Fitting a nanobody to the restriction alleviation protein

This site on the restriction alleviation protein posed a mixed chemical problem. Its loops placed phenylalanine, proline and cysteine among charged side chains and exposed backbone, so a binder had to cover greasy surface without stranding polar groups away from water.

The target sequence was: MTKLKPCPFCGNKEVILMSCAICDGYIYCDGCGFETKRYWDDLKDHKVVKSWQEKAIAAWNRRDGE

The starting nanobody was: QVQLVESGGGLVQAGGTLKLSCAASGSTSDINGMAWYRQAPGKQRELVASINYRGKTHYADSVKGRFTISKDNAENTLYLRMNSLKPEDTAVYYCKAISMDDYSHYSYWGQGTQVTVSS

The two are predicted to dock like this:
Amino acid sequence: MTKLKPCPFCGNKEVILMSCAICDGYIYCDGCGFETKRYWDDLKDHKVVKSWQEKAIAAWNRRDGE
Amino acid sequence: QVQLVESGGGLVQAGGTLKLSCAASGSTSDINGMAWYRQAPGKQRELVASINYRGKTHYADSVKGRFTISKDNAENTLYLRMNSLKPEDTAVYYCKAISMDDYSHYSYWGQGTQVTVSS
Repeated sequence: MTKLKPCPFCGNKEVILMSCAICDGYIYCDGCGFETKRYWDDLKDHKVVKSWQEKAIAAWNRRDGE
Repeated sequence: QVQLVESGGGLVQAGGTLKLSCAASGSTSDINGMAWYRQAPGKQRELVASINYRGKTHYADSVKGRFTISKDNAENTLYLRMNSLKPEDTAVYYCKAISMDDYSHYSYWGQGTQVTVSS
């Protein structure tokens, strides 16, 4: 279940996971246009061990929290 | 890890112009976006303008066409040029920066600079 907290700049709840390619992407705020850095899948033995989505969601939602 | 210091506030007549500065120091390479907020007495802090790491800007409707946000990446300094100032613009203006790494984001605030617009 993916829950994105509101945008840390404007508080808009309409935030979107934006896929760039199959293995990377970022989060985008539809209210003020803020975008995160790009996040890439973590690989081990050529297998995805942590998806870019998981990394982006965690960084967006982290306890610093705004 | 990031320190923000605002300057440029003051007293100005309605219709006047001010330019605010926010100098960023410390681990500035991780800054993903910066913004100006303001808080008038008795009101909640509100977003005025923001600029992301790619230079895309956003403005609150109340300041569009009058205020311009910009950033000097060489000096790590955020600016807010405020034209056609109104008494309603009277507030403490705060600089905010967001840095991001692979695991989290961090918010940093300046101490604020007072802008007072007399009628």

Every structure and outcome here came from a computer prediction, and none from an experiment. Numbering ran sequentially along each chain, with no antibody scheme. All substitutions were in the binder, and each mutant was built on and compared with the current lead.

The first mutant combined H58Y in CDR2 with H105M in CDR3. His58 had touched target Cys32, and His105 target Ala59 and Trp60. Computed binding went up sharply, and this became the current lead. Tyr58 kept the cysteine contact, while Met105 lay against target Pro8, Trp60 and Arg63 and made backbone hydrogen bonds with target Ala59, Arg62 and Asp64. A flexible nonpolar chain may have suited this patch, though neither substitution was tested alone.

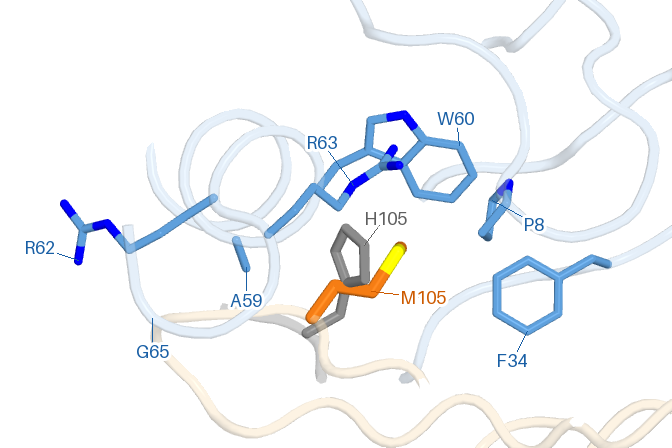
H105M among target Pro8, Trp60 and Arg63, with the old side chain gray, the new one orange and target residues blue. In every panel, a dashed line is a polar contact in that particular model; the text follows the consensus of the predictions, so the two can differ.

Next came M34F in CDR1 and M100F in CDR3. Met34 had grazed target Phe9, and Met100 had rested on target Thr36 and Ala59. Computed binding held about level, so neither was kept. Position 34 stayed marginal, while Phe100 added target Phe34, Lys37 and Trp60. Covering more surface brought no evident reward.

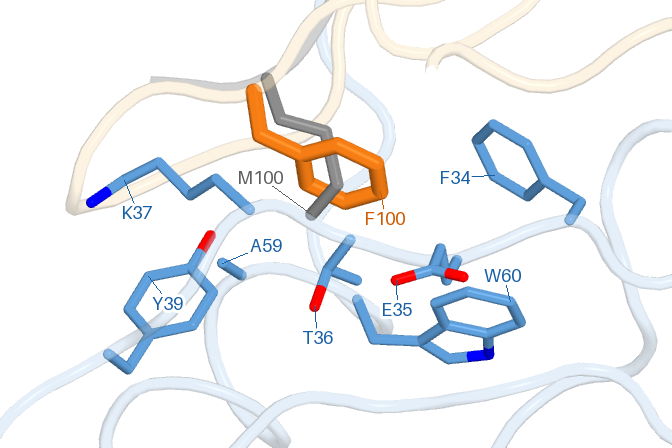
M100F with target Phe34, Thr36, Lys37, Ala59 and Trp60.

Y58F and D102N altered the tyrosine on target Cys32 and a CDR3 aspartate salt-bridged to target Lys37. The predicted effect was roughly neutral, and the lead stood. Phe58 kept its contact and Asn102 lost the bridge, suggesting that neither the hydroxyl nor the charge was essential.

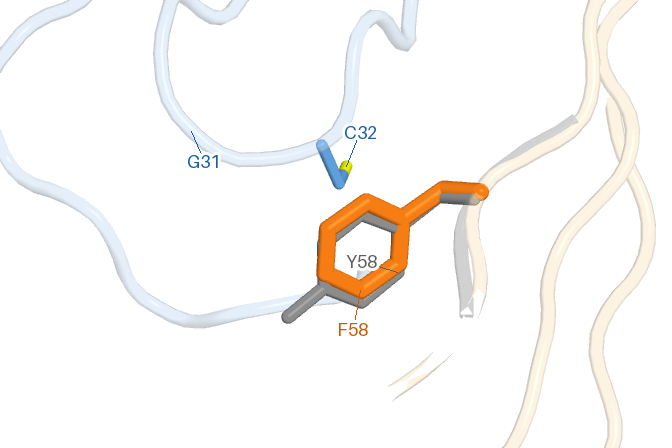
Y58F beside target Gly31 and Cys32.

N32P in CDR1 came with I98V in CDR3. Asn32 had touched target Phe34, Thr36 and the Glu35 backbone, and Ile98 target Pro8, Phe9 and Phe34. Computed binding went up, and both were carried forward. Pro32 retained only target Phe34, and Val98 only target Pro8 and Phe9. The contacts did not explain the gain; a stiffer loop or an easier fit might have.

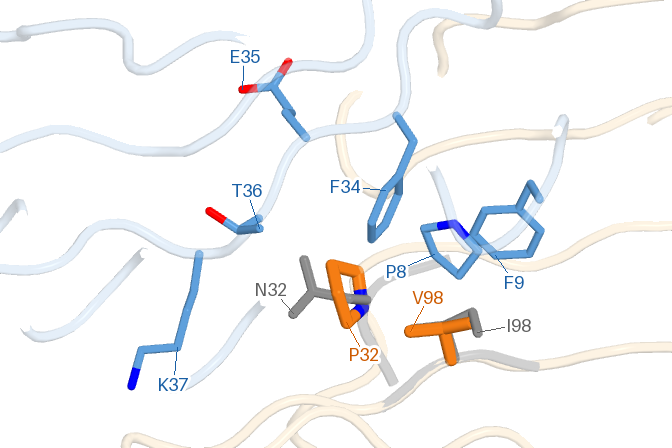
I98V and N32P with target Pro8, Phe9, Phe34 and Thr36.

S104Y and M105I changed CDR3 neighbours, the serine resting on target Arg62 and the methionine on target Pro8, Trp60 and Arg63. The predicted effect was strongly negative. The binder could not be placed reliably, so crowding by the ring or the branched chain remained a guess.

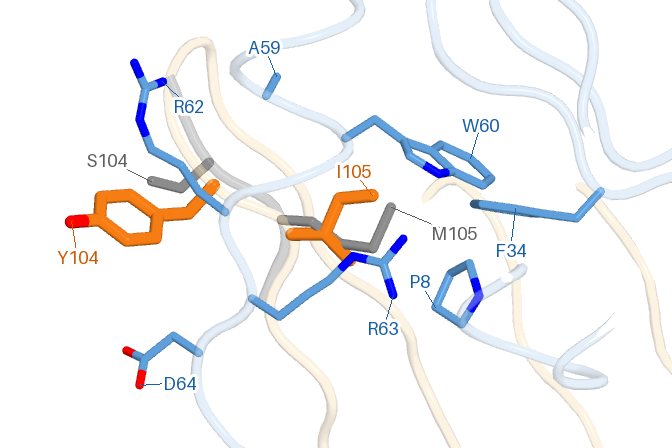
M105I and S104Y near target Trp60, Arg62 and Arg63.

G33K in CDR1 and Y103W in CDR3 replaced residues that had only brushed the target, Gly33 at target Phe9 and Phe34, and Tyr103 at target Ala58, Ala59 and Arg62. Computed binding went down steeply. Trp103 stayed peripheral, while Lys33 engaged both phenylalanines and target Cys32. Binder Val98 and Met100 each lost a contact, so the lysine may have displaced its neighbours.

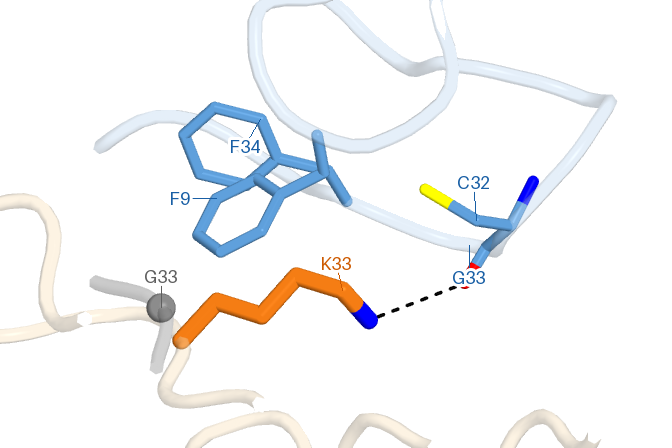
G33K with target Phe9, Cys32 and Phe34.

R54N and D101Y followed. In CDR2, Arg54 had formed a salt bridge with target Glu35, and in CDR3 the Asp101 backbone had bonded to target Tyr39. Computed binding dropped a long way. Asn54 still hydrogen-bonded to the glutamate, but Tyr101 found no stable partner, and binder Lys56 lost target Tyr28 and Gly33. Either loop might have shifted.

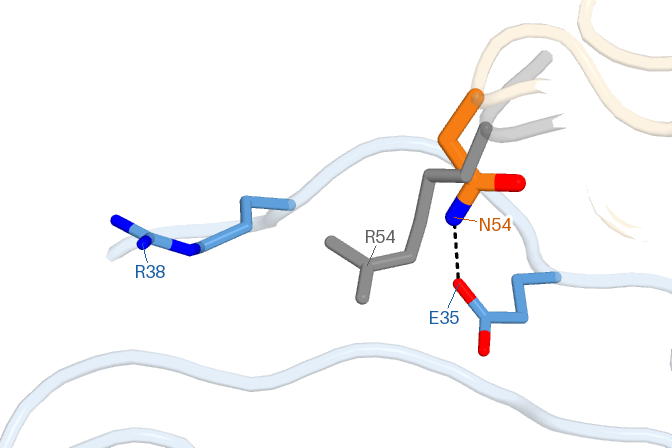
R54N beside target Glu35 and Arg38.

M100F and S104Y were then paired, replacing the methionine on target Thr36 and Ala59 and the serine on target Arg62. The predicted effect was strongly negative, and no dependable binding arrangement emerged. Since Phe100 had been tolerated in an earlier lead, suspicion fell on Tyr104.

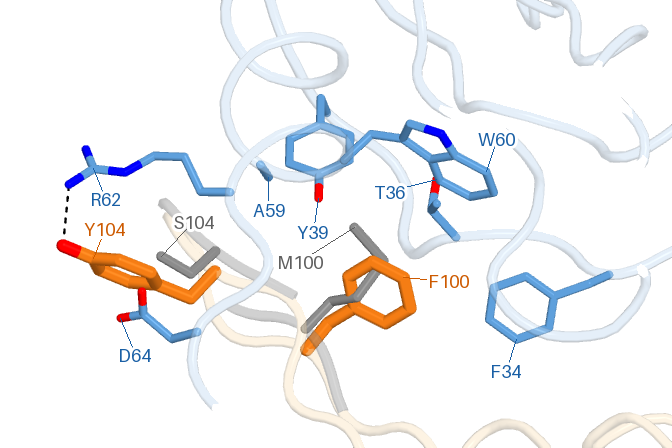
M100F and S104Y near target Thr36, Ala59 and Arg62.

V98L and Y103E changed the valine on target Pro8 and Phe9 and the tyrosine skimming target Ala58, Ala59 and Arg62. Computed binding went down sharply. Leu98 added target Phe34, Glu103 remained marginal, and binder Tyr53 lost target Glu35. These small shifts left the cause unclear.

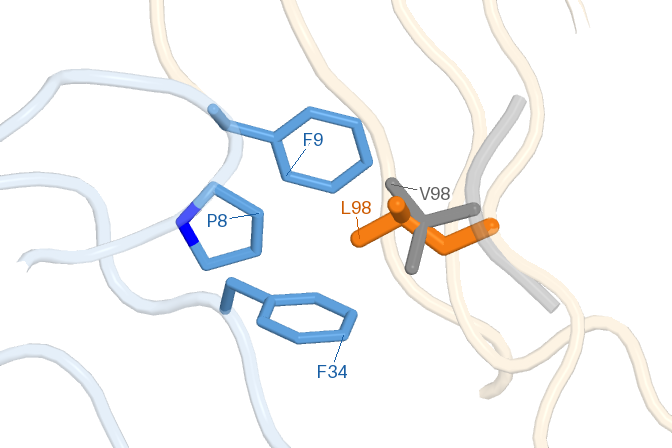
V98L with target Pro8, Phe9 and Phe34.

P32L and R54T replaced the proline on target Phe34 and the arginine paired with target Glu35. Computed binding was essentially unchanged, and the lead stayed. Leu32 added target Thr36 and Lys37, while Thr54 hardly reached the glutamate. The salt bridge seemed dispensable, perhaps because Arg54 had also sat near the like charge of target Arg38, or because the leucine compensated.

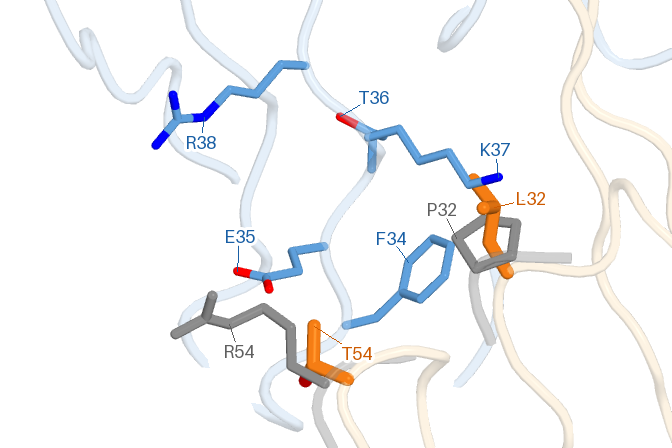
P32L and R54T with target Phe34, Glu35, Lys37 and Arg38.

Y58T and Y103W exchanged two tyrosines, one on target Cys32 and one loosely beside target Ala59. The predicted effect was large and negative. Both replacements kept similar contacts, although binder Lys96 lost target Phe9. Losing a ring at 58 or enlarging one at 103 could have been responsible.

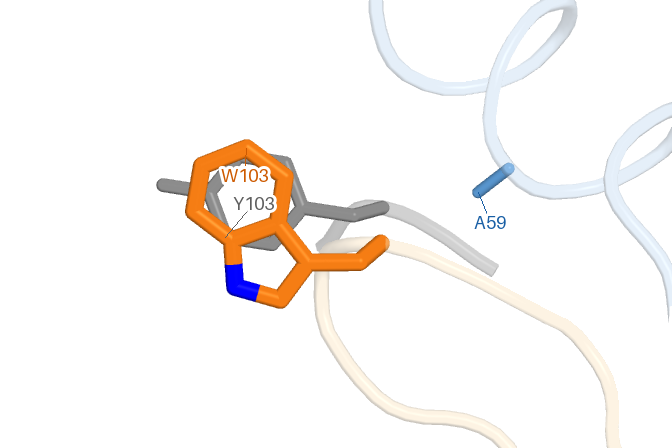
Y103W beside target Ala59.

Y58I and S104V put branched nonpolar chains where tyrosine had met target Cys32 and serine target Arg62. Computed binding fell steeply, leaving no trustworthy model of the complex. As with Tyr104, the result hinted that position 104 had little room to spare.

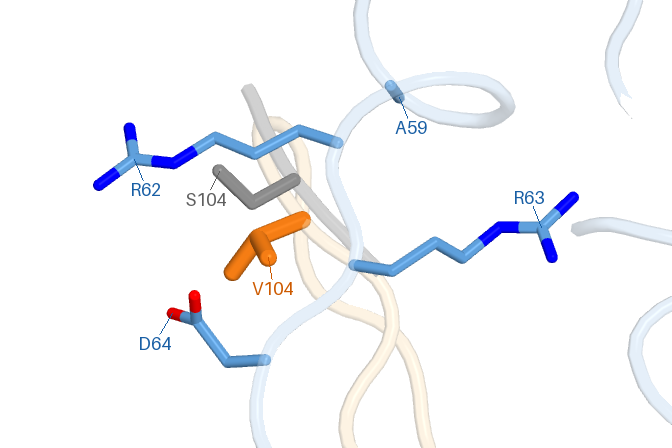
S104V near target Ala59, Arg62 and Asp64.

Y103F and S107Y altered light CDR3 contacts, Tyr103 near target Ala59 and Ser107 near target Asp64. Computed binding went down. Phe103 remained peripheral, yet Tyr107 gained packing against target Pro8 and hydrogen bonds to target Arg63, Asp64 and Glu66. Those gains did not explain the decline, which might have reflected the lost hydroxyl at 103 or the cost of burying polar groups.

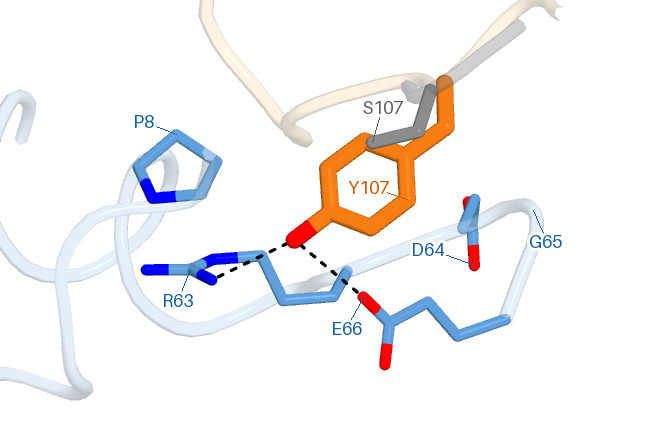
S107Y with target Pro8, Arg63, Asp64 and Glu66.

G33M and N52Y enlarged the glycine near target Phe9 and Phe34 and a CDR2 asparagine bonded to the backbone of target Gly33. The predicted effect was strongly negative. Met33 touched target Phe9, and Tyr52 target Cys32 and Phe34, but binder Ala35 and Tyr37 lost their packing against target Phe9. The added bulk probably disturbed that ring's seat.

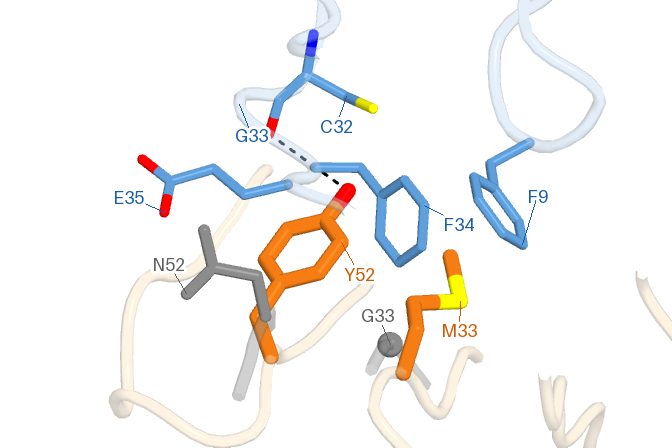
N52Y and G33M with target Phe9, Cys32, Gly33 and Phe34.

Y58W and V98S changed the residues covering target Cys32 and target Pro8 and Phe9, respectively. Computed binding went far down, and the binder's placement became uncertain. A polar serine plausibly suited the greasy patch poorly, though tryptophan could also have been too large.

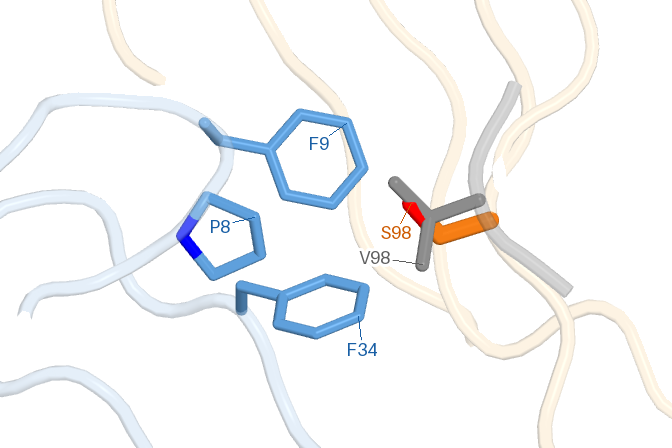
V98S near target Pro8, Phe9 and Phe34.

P32E and Y53H replaced the proline on target Phe34 and a CDR2 tyrosine lying against target Glu35. The predicted effect was positive, and this mutant became the current lead. Glu32 touched target Phe34 and Lys37, His53 added a hydrogen bond to target Glu35, and Val98 reached target Phe34. Better polar matching was a likely reason, although Glu32 formed no salt bridge and the credit could not be divided.

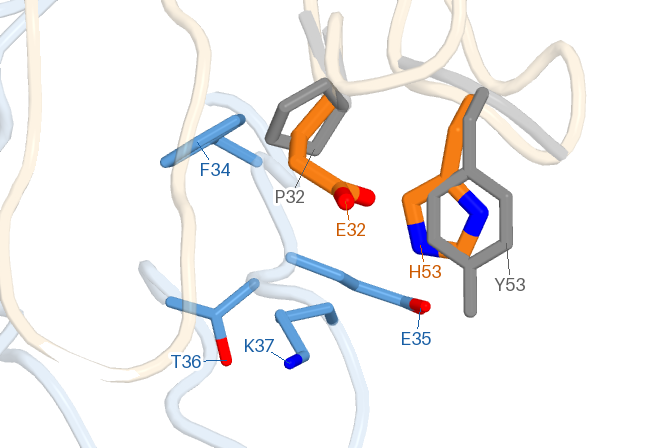
P32E and Y53H with target Phe34, Glu35 and Lys37.

N52G and Y106K altered the asparagine bonded to target Gly33 and a CDR3 tyrosine resting on target Asp64. Computed binding went down. Gly52 held no lasting contact, and Lys106 touched the aspartate without a salt bridge. The lost hydrogen bond or the lost ring may have mattered.

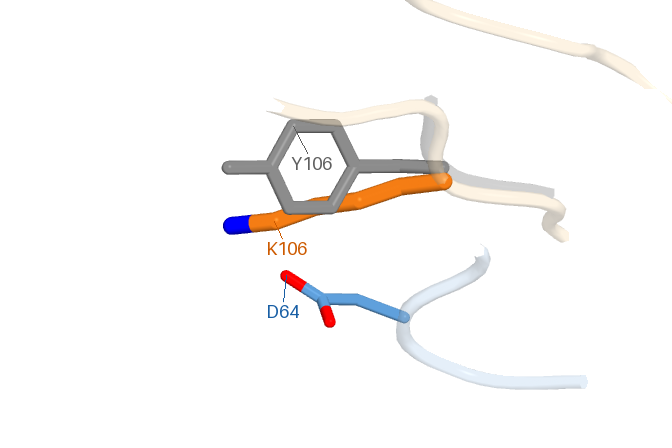
Y106K beside target Asp64.

H53R and V98M replaced the histidine bonded to target Glu35 and the valine on target Pro8, Phe9 and Phe34. The predicted effect was negative. Met98 kept the same partners, while Arg53 made no consistent contact, suggesting that opposite charge could not stand in for suitable geometry.

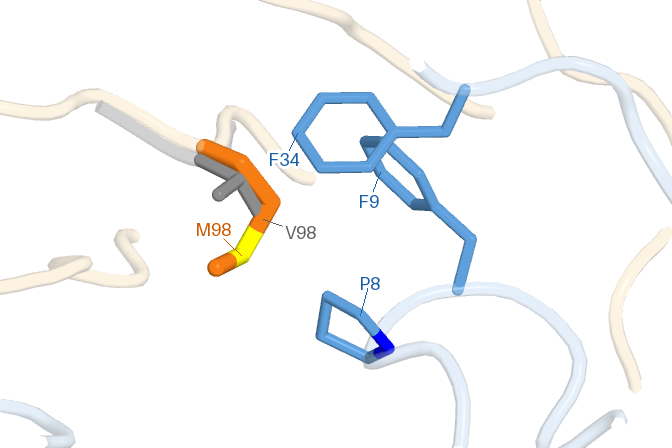
V98M with target Pro8, Phe9 and Phe34.

The best design overall was therefore the lead that gained P32E and Y53H. It differed from the start by N32E, Y53H, H58Y, I98V and H105M, with far higher computed binding and a confidently modelled interface.

Its sequence was: QVQLVESGGGLVQAGGTLKLSCAASGSTSDIEGMAWYRQAPGKQRELVASINHRGKTYYADSVKGRFTISKDNAENTLYLRMNSLKPEDTAVYYCKAVSMDDYSMYSYWGQGTQVTVSS

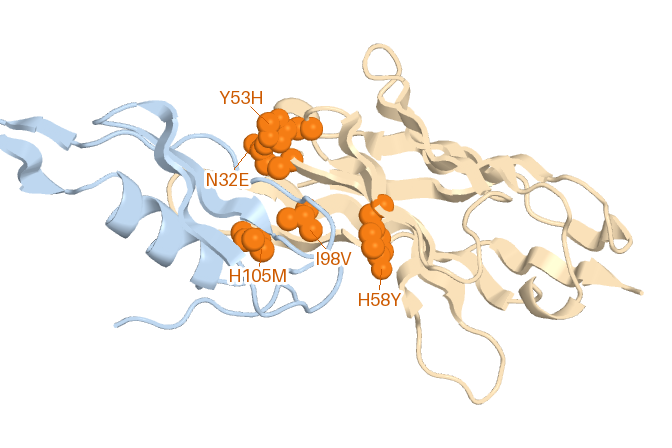
The whole final complex, with the target pale blue, the binder pale orange and side chains that differ from the start as orange spheres.

Because substitutions came in pairs, the preferences at single positions remained inferences. The predictions favored a snug nonpolar seat for target Pro8, Phe9 and Phe34, with a compact valine at binder position 98 alongside binder Ala35, Tyr37 and Lys96. Elsewhere on the binder, they favored methionine at 105 against target Trp60, tyrosine or phenylalanine at 58 over target Cys32, and well-placed polar groups: Asn52 for the target backbone, His53 for target Glu35 and Glu32 beside target Lys37. They disfavored mutants that enlarged binder Gly33 or Ser104, or replaced binder Asn52, Val98 or Tyr103, even when the new side chains touched more of the target.